A nanobody against a Bacteroidota RNA-binding protein

The starting design is a nanobody that sits against an RNA-binding protein from Bacteroidota, using its three CDR loops and part of its framework.

Target sequence: MEFSLQGKPHIELNKLLKLLSIAESGGAANQMISDGHILRNSKIETRKRCKLIIGDVIAIQDQDVTILITT

Starting design: EVQLLESGGGEVQPGGSLRLSCAASGFTIGDNFMSWYRQAPGKQREWVSTIDSGGHIAYAESVKGRFTISRDNAKNTLYLQMSSLRAEDTAVYYCATLMLVISGGRIIGAKRYWGQGTLVTVKP

The two are predicted to dock like this:
Amino acid sequence: MEFSLQGKPHIELNKLLKLLSIAESGGAANQMISDGHILRNSKIETRKRCKLIIGDVIAIQDQDVTILITT
Amino acid sequence: EVQLLESGGGEVQPGGSLRLSCAASGFTIGDNFMSWYRQAPGKQREWVSTIDSGGHIAYAESVKGRFTISRDNAKNTLYLQMSSLRAEDTAVYYCATLMLVISGGRIIGAKRYWGQGTLVTVKP
Repeated sequence: MEFSLQGKPHIELNKLLKLLSIAESGGAANQMISDGHILRNSKIETRKRCKLIIGDVIAIQDQDVTILITT
Repeated sequence: EVQLLESGGGEVQPGGSLRLSCAASGFTIGDNFMSWYRQAPGKQREWVSTIDSGGHIAYAESVKGRFTISRDNAKNTLYLQMSSLRAEDTAVYYCATLMLVISGGRIIGAKRYWGQGTLVTVKP
């Protein structure tokens, strides 16, 4: 799936997970990230407020979901 | 061409151990993340474990403490050491990776690759 930044320079990883309802709350999003369930550009990402920019690929491993960050 | 070939599956008693292998070709496993998934009959495919290019590892809660993911970069091979096996671990086990699709120097998507799978049966 794709996520458009709509002219913004970035979105934070934990906010993306909440916005897309992949996590039910900000706390749940933070837990998923710290537990290593999230890959950013093929590496496990544990920074909860990682700034995602155009071209980033996010994979949620336990849900088999892939997100491309777009313009 | 990316290819993944699993082996090492078989029948085992409860509490037993098996080691699965995944031979990779067409890319370098040390430069990528590698994952194990499994699918029991009639169930959805479920994530088991991942090792990334930096050697960081994550496990599904159901296998923590019993399964160990590792790799041998010289052999371009991924491993899953399974111990304390239970009936609920019976499944076809797949190795997988995600390759970025690049066009004109830009990431335009990603493609997931799967092996053919290897069957693990935990007998009563």

Binder Y37, W47 and T50 hydrogen bond with target Q61, while binder D52 bonds to the backbone of target I44. Binder F33 rests against target L39 and S42. In CDR3, L100 meets target V57, and R112 forms a salt bridge with target D64.

Every structure here, like every gain, loss or tie, is a computational estimate rather than a measurement. Numbering is sequential along each chain, not an antibody scheme, and residues belong to the binder unless marked as the target's. Each variant is built on and compared with the running best, initially the starting design.

1. Suppose someone swaps in R106I and A110N. Is that an upgrade for binding? Prediction: no, more of a wash. In CDR3, A110 only grazes target V57 and T66, whereas asparagine leans on that threonine and hydrogen bonds to it. Position 106 makes no lasting contact either way. The new bond perhaps only repays the cost of displacing water, and neither substitution is kept.

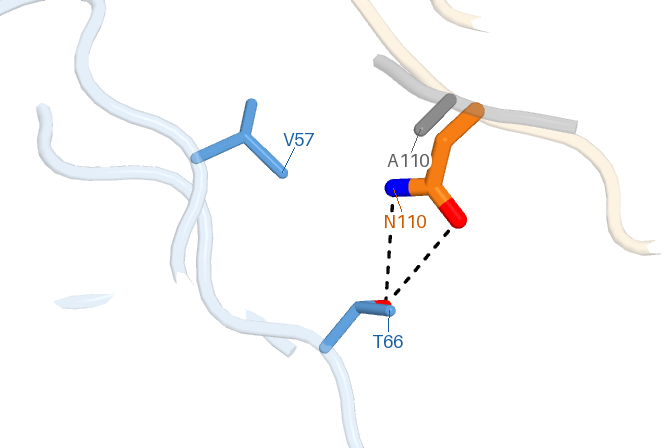
A110N beside target V57 and T66, with the old side chain gray, the new one orange and target residues blue. The close-ups each come from a single predicted structure, whose polar contacts are dashed; the discussion ignores those that don't recur across predictions.

2. Does D52Y strengthen or weaken binding? Prediction: it weakens it greatly. This CDR2 aspartate lies against target K43 and I44, bonding to the latter's backbone. The tyrosine variant cannot be placed reliably, so its contacts are unknown, but a large ring probably cannot reproduce that close polar fit.

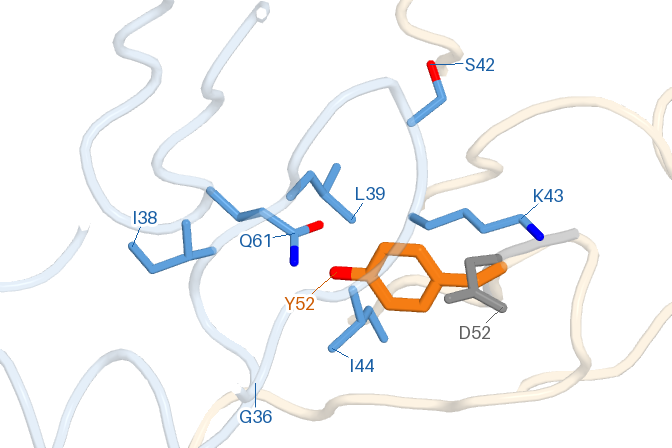
D52Y laid onto the earlier design's pose, near target S42, K43 and I44.

3. Do S35Y and I107S make this a better binder? Prediction: no, a worse one. S35 in CDR1 brushes target Q61, and I107 in CDR3 skims target G55, V57 and L68. No dependable pose emerges for the variant. Crowding by tyrosine or the loss of a nonpolar side chain could each be responsible.

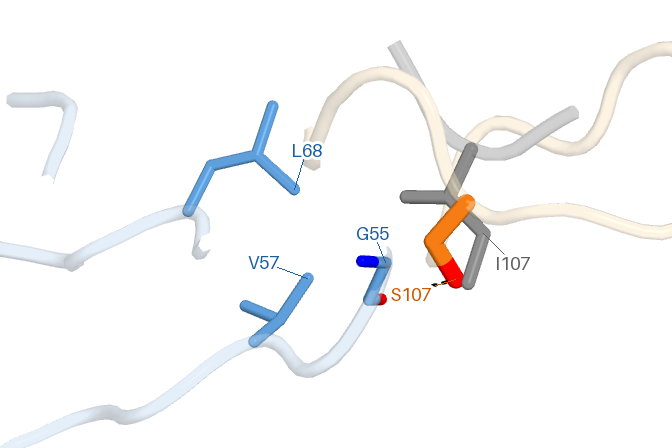
I107S with target G55, V57 and L68.

4. Suppose S35Y comes with S53T instead. Is that an upgrade? Prediction: no, a large downgrade. S35 and S53 lightly touch target Q61 and K43 respectively, and where their replacements sit is uncertain. Both variants carrying S35Y lose ground, which suggests little room near target Q61, although neither isolates that substitution.

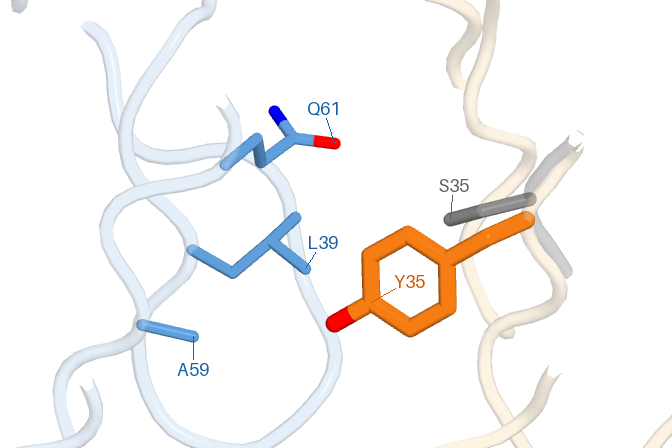
S35Y with target L39, A59 and Q61.

5. Is binding stronger or weaker with D52I? Prediction: much weaker. Isoleucine is closer to aspartate in size than tyrosine is, but its side chain cannot hydrogen bond to the backbone of target I44. With no trustworthy pose, we can only infer that polarity matters here as well as size.

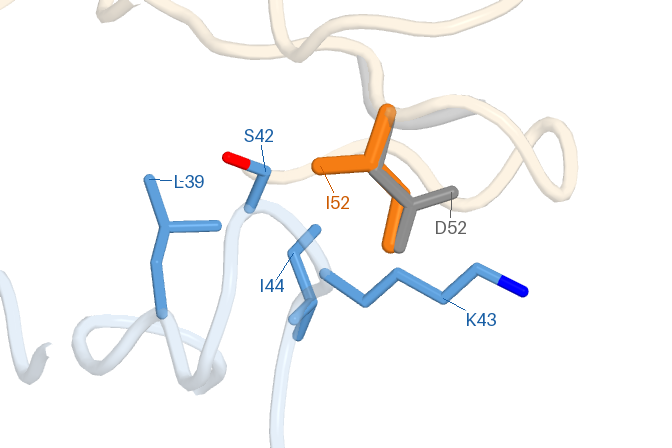
D52I overlaid on the earlier pose, beside target L39, S42, K43 and I44.

6. Does the binder improve with D52L and A110M? Prediction: no, it gets far worse. Leucine removes the polar group facing target I44, while methionine lengthens a side chain that scarcely reaches target V57 and T66. The new contacts are unresolved. The earlier results at position 52 make D52L the likelier cause, without clearing A110M.

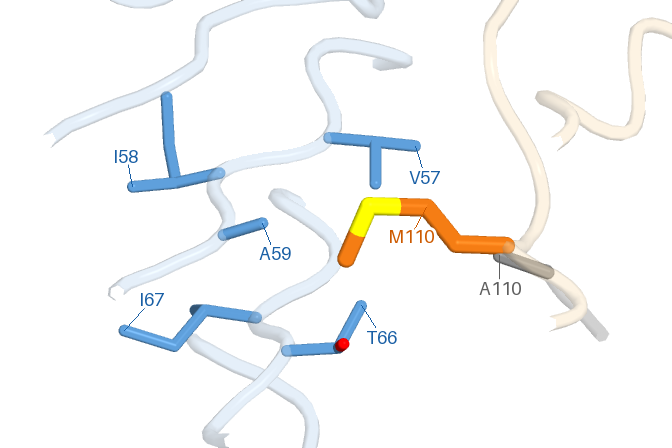
A110M overlaid on the earlier pose, near target V57, A59 and T66.

7. Imagine T50H and D52L together. Would binding get an upgrade? Prediction: no, a steep downgrade. The pair replaces neighboring CDR2 residues that hydrogen bond to target Q61 and I44, and the variant finds no convincing placement. Histidine may be too bulky for threonine's place, but its effect cannot be separated from losing the aspartate.

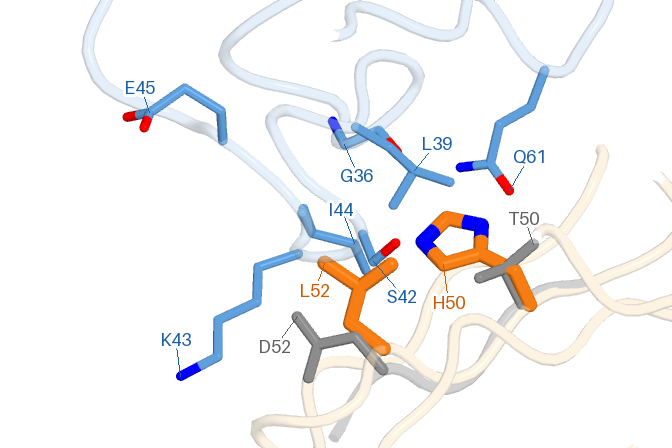
T50H and D52L overlaid on the earlier pose, near target K43, I44 and Q61.

8. Will A58G strengthen or weaken binding? Prediction: it will weaken it. A58 in CDR2 sits against target G36, where the absence of a side chain lets a methyl group come close. The variant's pose is uncertain. Glycine removes that methyl and makes the backbone more flexible, and either could explain the loss.

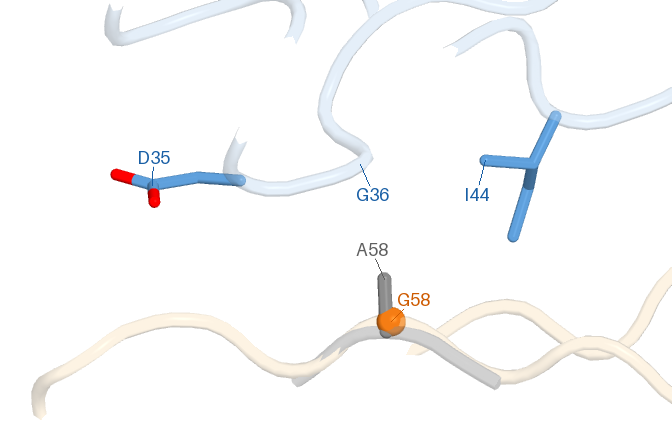
A58G with target D35, G36 and I44.

9. Do D52T and I108F give us a better binder? Prediction: no, a much worse one. I108 barely reaches target L68, and neither new side chain can be located with confidence. Threonine is polar but lacks aspartate's charge and shape, so polarity alone may not satisfy target K43 and I44. The phenylalanine could also contribute.

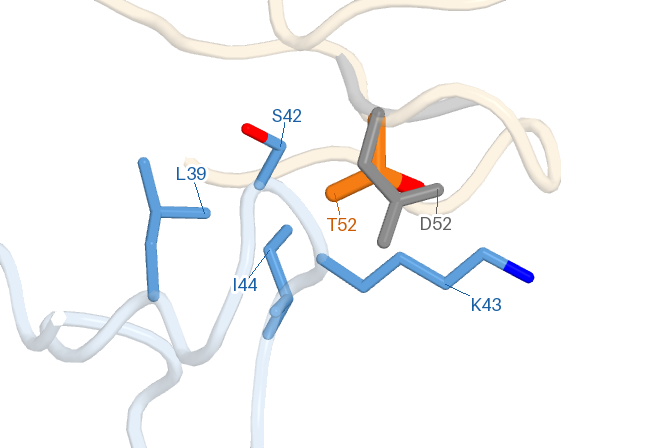
D52T overlaid on the earlier pose, beside target L39, S42, K43 and I44.

10. Suppose someone swaps in F33L. Is that an upgrade? Prediction: yes, a large one. In CDR1, leucine touches target L39 and S42 just as phenylalanine does, so the differences appear elsewhere. The L98 backbone now hydrogen bonds to target S42, L100 also meets that serine, and I107 settles against target V57, although D52 loses its packing against target I44. The smaller side chain plausibly lets CDR3 seat more closely. This variant becomes the running best.

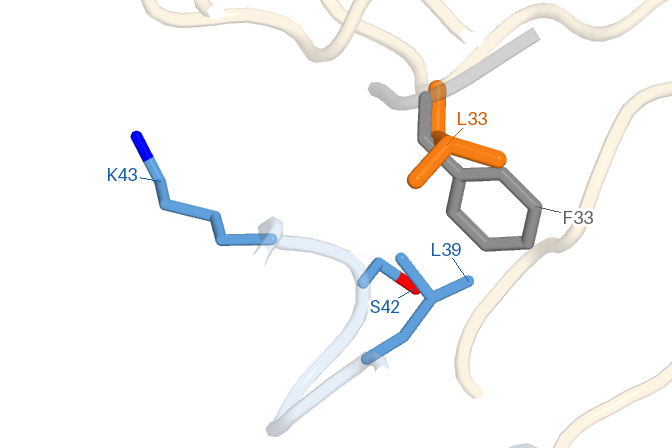
F33L with target L39, S42 and K43.

11. Do A110H and R112L strengthen or weaken binding? Prediction: they weaken it sharply. Histidine rests on target T66, which alanine only grazes. R112, in this running best, lightly touches target A59 and I60, while leucine holds no stable contact. The Y59 backbone gains a hydrogen bond to target H37, but Y37 loses its bond to the backbone of target Q61, suggesting an unfavorable shift across the interface.

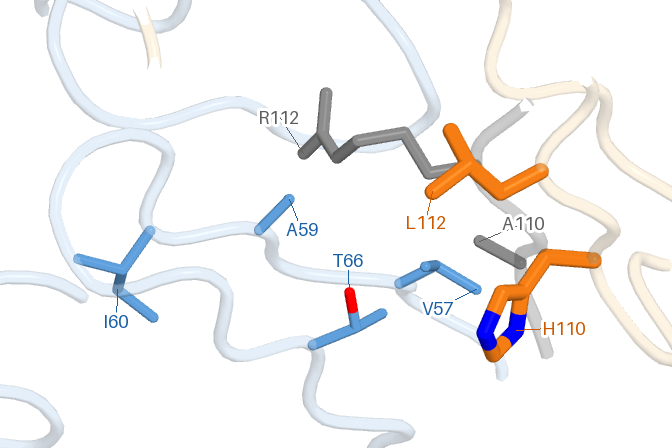
A110H and R112L with target V57, A59, I60 and T66.

12. With L33 in place, does D52Y make a better binder? Prediction: no, a far worse one. In the running best, aspartate still contacts target K43 and bonds to the backbone of target I44. Tyrosine again leaves the pose undetermined, so the gain from F33L apparently does not make D52 dispensable.

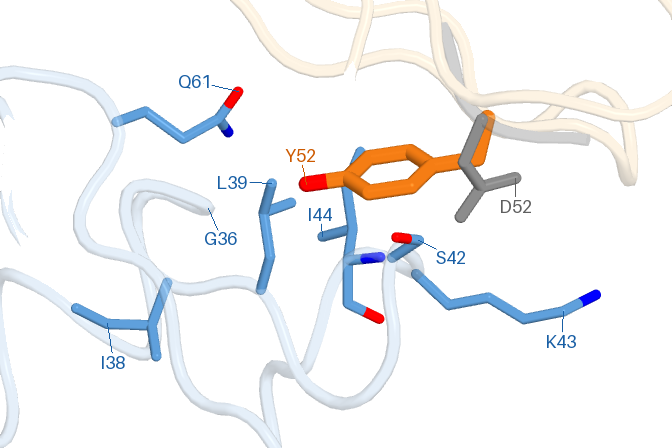
D52Y overlaid on the F33L design's pose, near target S42, K43 and I44.

13. Say we introduce H56K and I107P. Is that an upgrade for binding? Prediction: yes, an upgrade. H56 in CDR2 hardly touches target I44, whereas lysine lies along it and hydrogen bonds to target T46, a good use of a long carbon chain with a polar tip. Proline gives up isoleucine's packing against target V57 for glancing contacts, and R112 gains a bond to the backbone of target I60. The contacts point toward lysine, but neither substitution is tested alone. Both enter the running best.

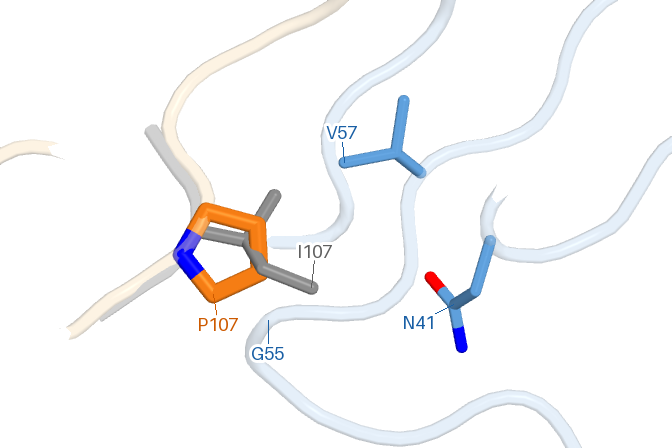
I107P with target N41, G55 and V57.

14. Does P107M strengthen or weaken binding? Prediction: neither, it stays about the same. Proline skims target G55, V57 and L68, while methionine reaches target N41. Such different side chains faring alike suggests a tolerant position, where extra contact need not help. The running best keeps proline.

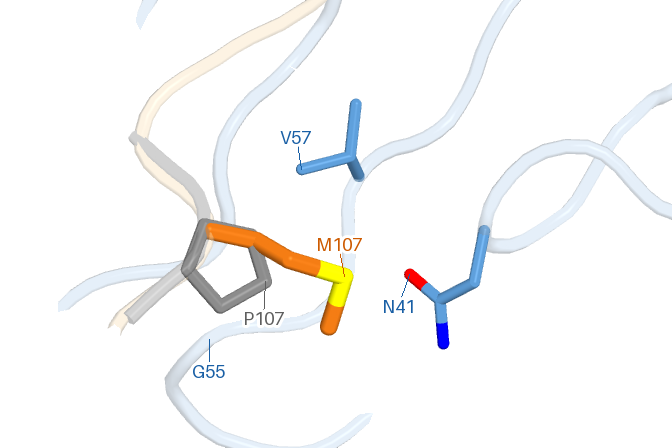
P107M with target N41, G55 and V57.

15. Does T50L make this a better binder? Prediction: no, a much worse one. Leucine preserves threonine's packing against target I44 and Q61 but loses the hydrogen bond to that glutamine. Meanwhile R112 trades its bond to the backbone of target I60 for a salt bridge with target D64. The likely lesson is that target Q61 needs a small polar partner here, and nonpolar contact is no substitute.

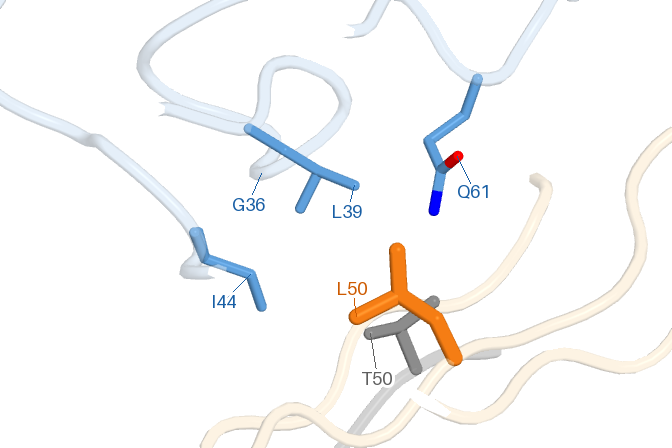
T50L with target G36, L39, I44 and Q61.

16. Suppose L100A arrives with P107Y. Would that be an upgrade? Prediction: no, a major downgrade. L100 nestles among target N41, S42 and V57, and alanine keeps none of those contacts. Tyrosine engages target N41 and V57 more fully than proline does, yet the pair still loses. Removing leucine probably leaves a gap that position 107 cannot fill.

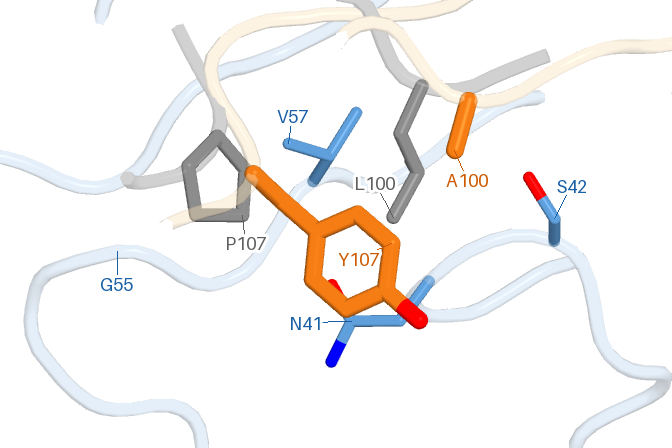
P107Y and L100A with target N41, S42, G55 and V57.

17. Is binding stronger or weaker with P107Y and R112L? Prediction: weaker. Tyrosine again lies against target N41 and V57, but leucine forfeits arginine's bond to the backbone of target I60, and Y37 loses its bond and packing with target Q61. R45 gains a salt bridge to target D64 and the Y59 backbone bonds to target H37, while binder E61 approaches the like-charged target D35. Both R112L variants disturb Y37, hinting that arginine helps hold this region in place.

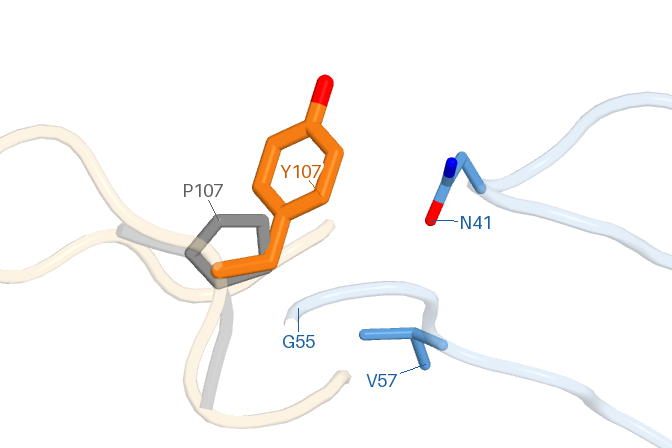
P107Y with target N41, G55 and V57.

18. Do Y59H and R112F improve the binder? Prediction: no, they make it far worse. Y59 in CDR2 brushes target D35, while histidine has no persistent contact. Phenylalanine merely grazes target D64, without arginine's bond to target I60, and Y37 stops packing against target Q61. This fits a need for a long polar side chain at 112, though Y59H may share the blame.

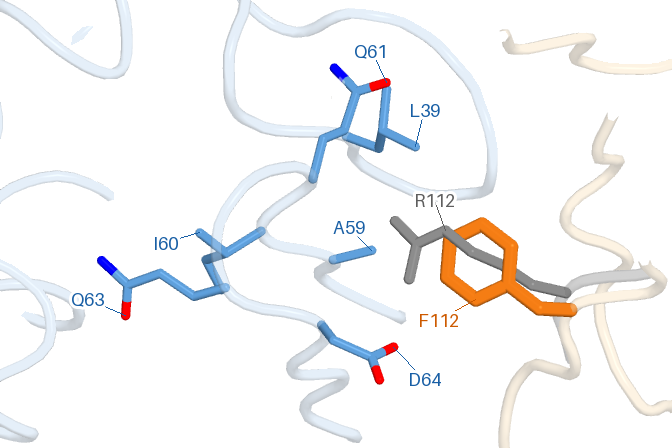
R112F with target A59, I60, Q61 and D64.

The best design overall is variant 13, which carries F33L, H56K and I107P. It is predicted to bind far better than the start, and its interface is modelled with confidence.

Final design: EVQLLESGGGEVQPGGSLRLSCAASGFTIGDNLMSWYRQAPGKQREWVSTIDSGGKIAYAESVKGRFTISRDNAKNTLYLQMSSLRAEDTAVYYCATLMLVISGGRPIGAKRYWGQGTLVTVKP

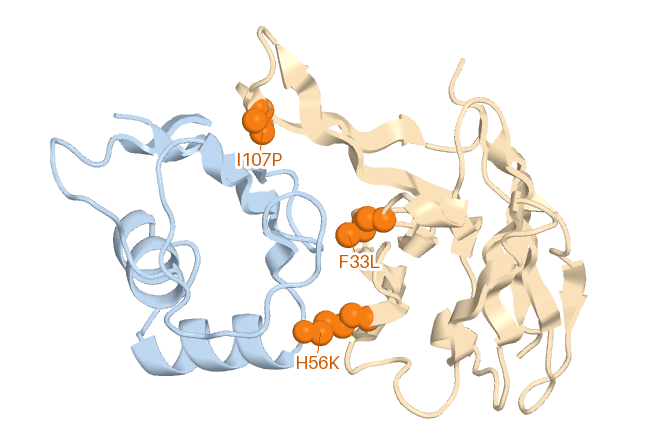
The whole final complex, with the target pale blue, the binder pale orange and the side chains changed by F33L, H56K and I107P as orange spheres.

So what does this target want from a binder? The predictions favor a closely fitted set of hydrogen bonds: Y37, W47 and a small hydroxyl-bearing T50 around target Q61, and aspartate at 52 against the backbone of target I44. They also favor arginine at 112, reaching the backbone of target I60, although it is only ever replaced alongside another residue.

For packing, they prefer leucine to phenylalanine at 33, against target L39 and S42, and alanine to glycine at 58, against target G36. Paired substitutions also support leucine at 100 and lysine at 56, while position 107 appears more forgiving. They argue against bulky or nonpolar replacements at 50 and 52 and, less directly, against tyrosine at 35, hydrophobic residues at 112 and a shortened side chain at 100.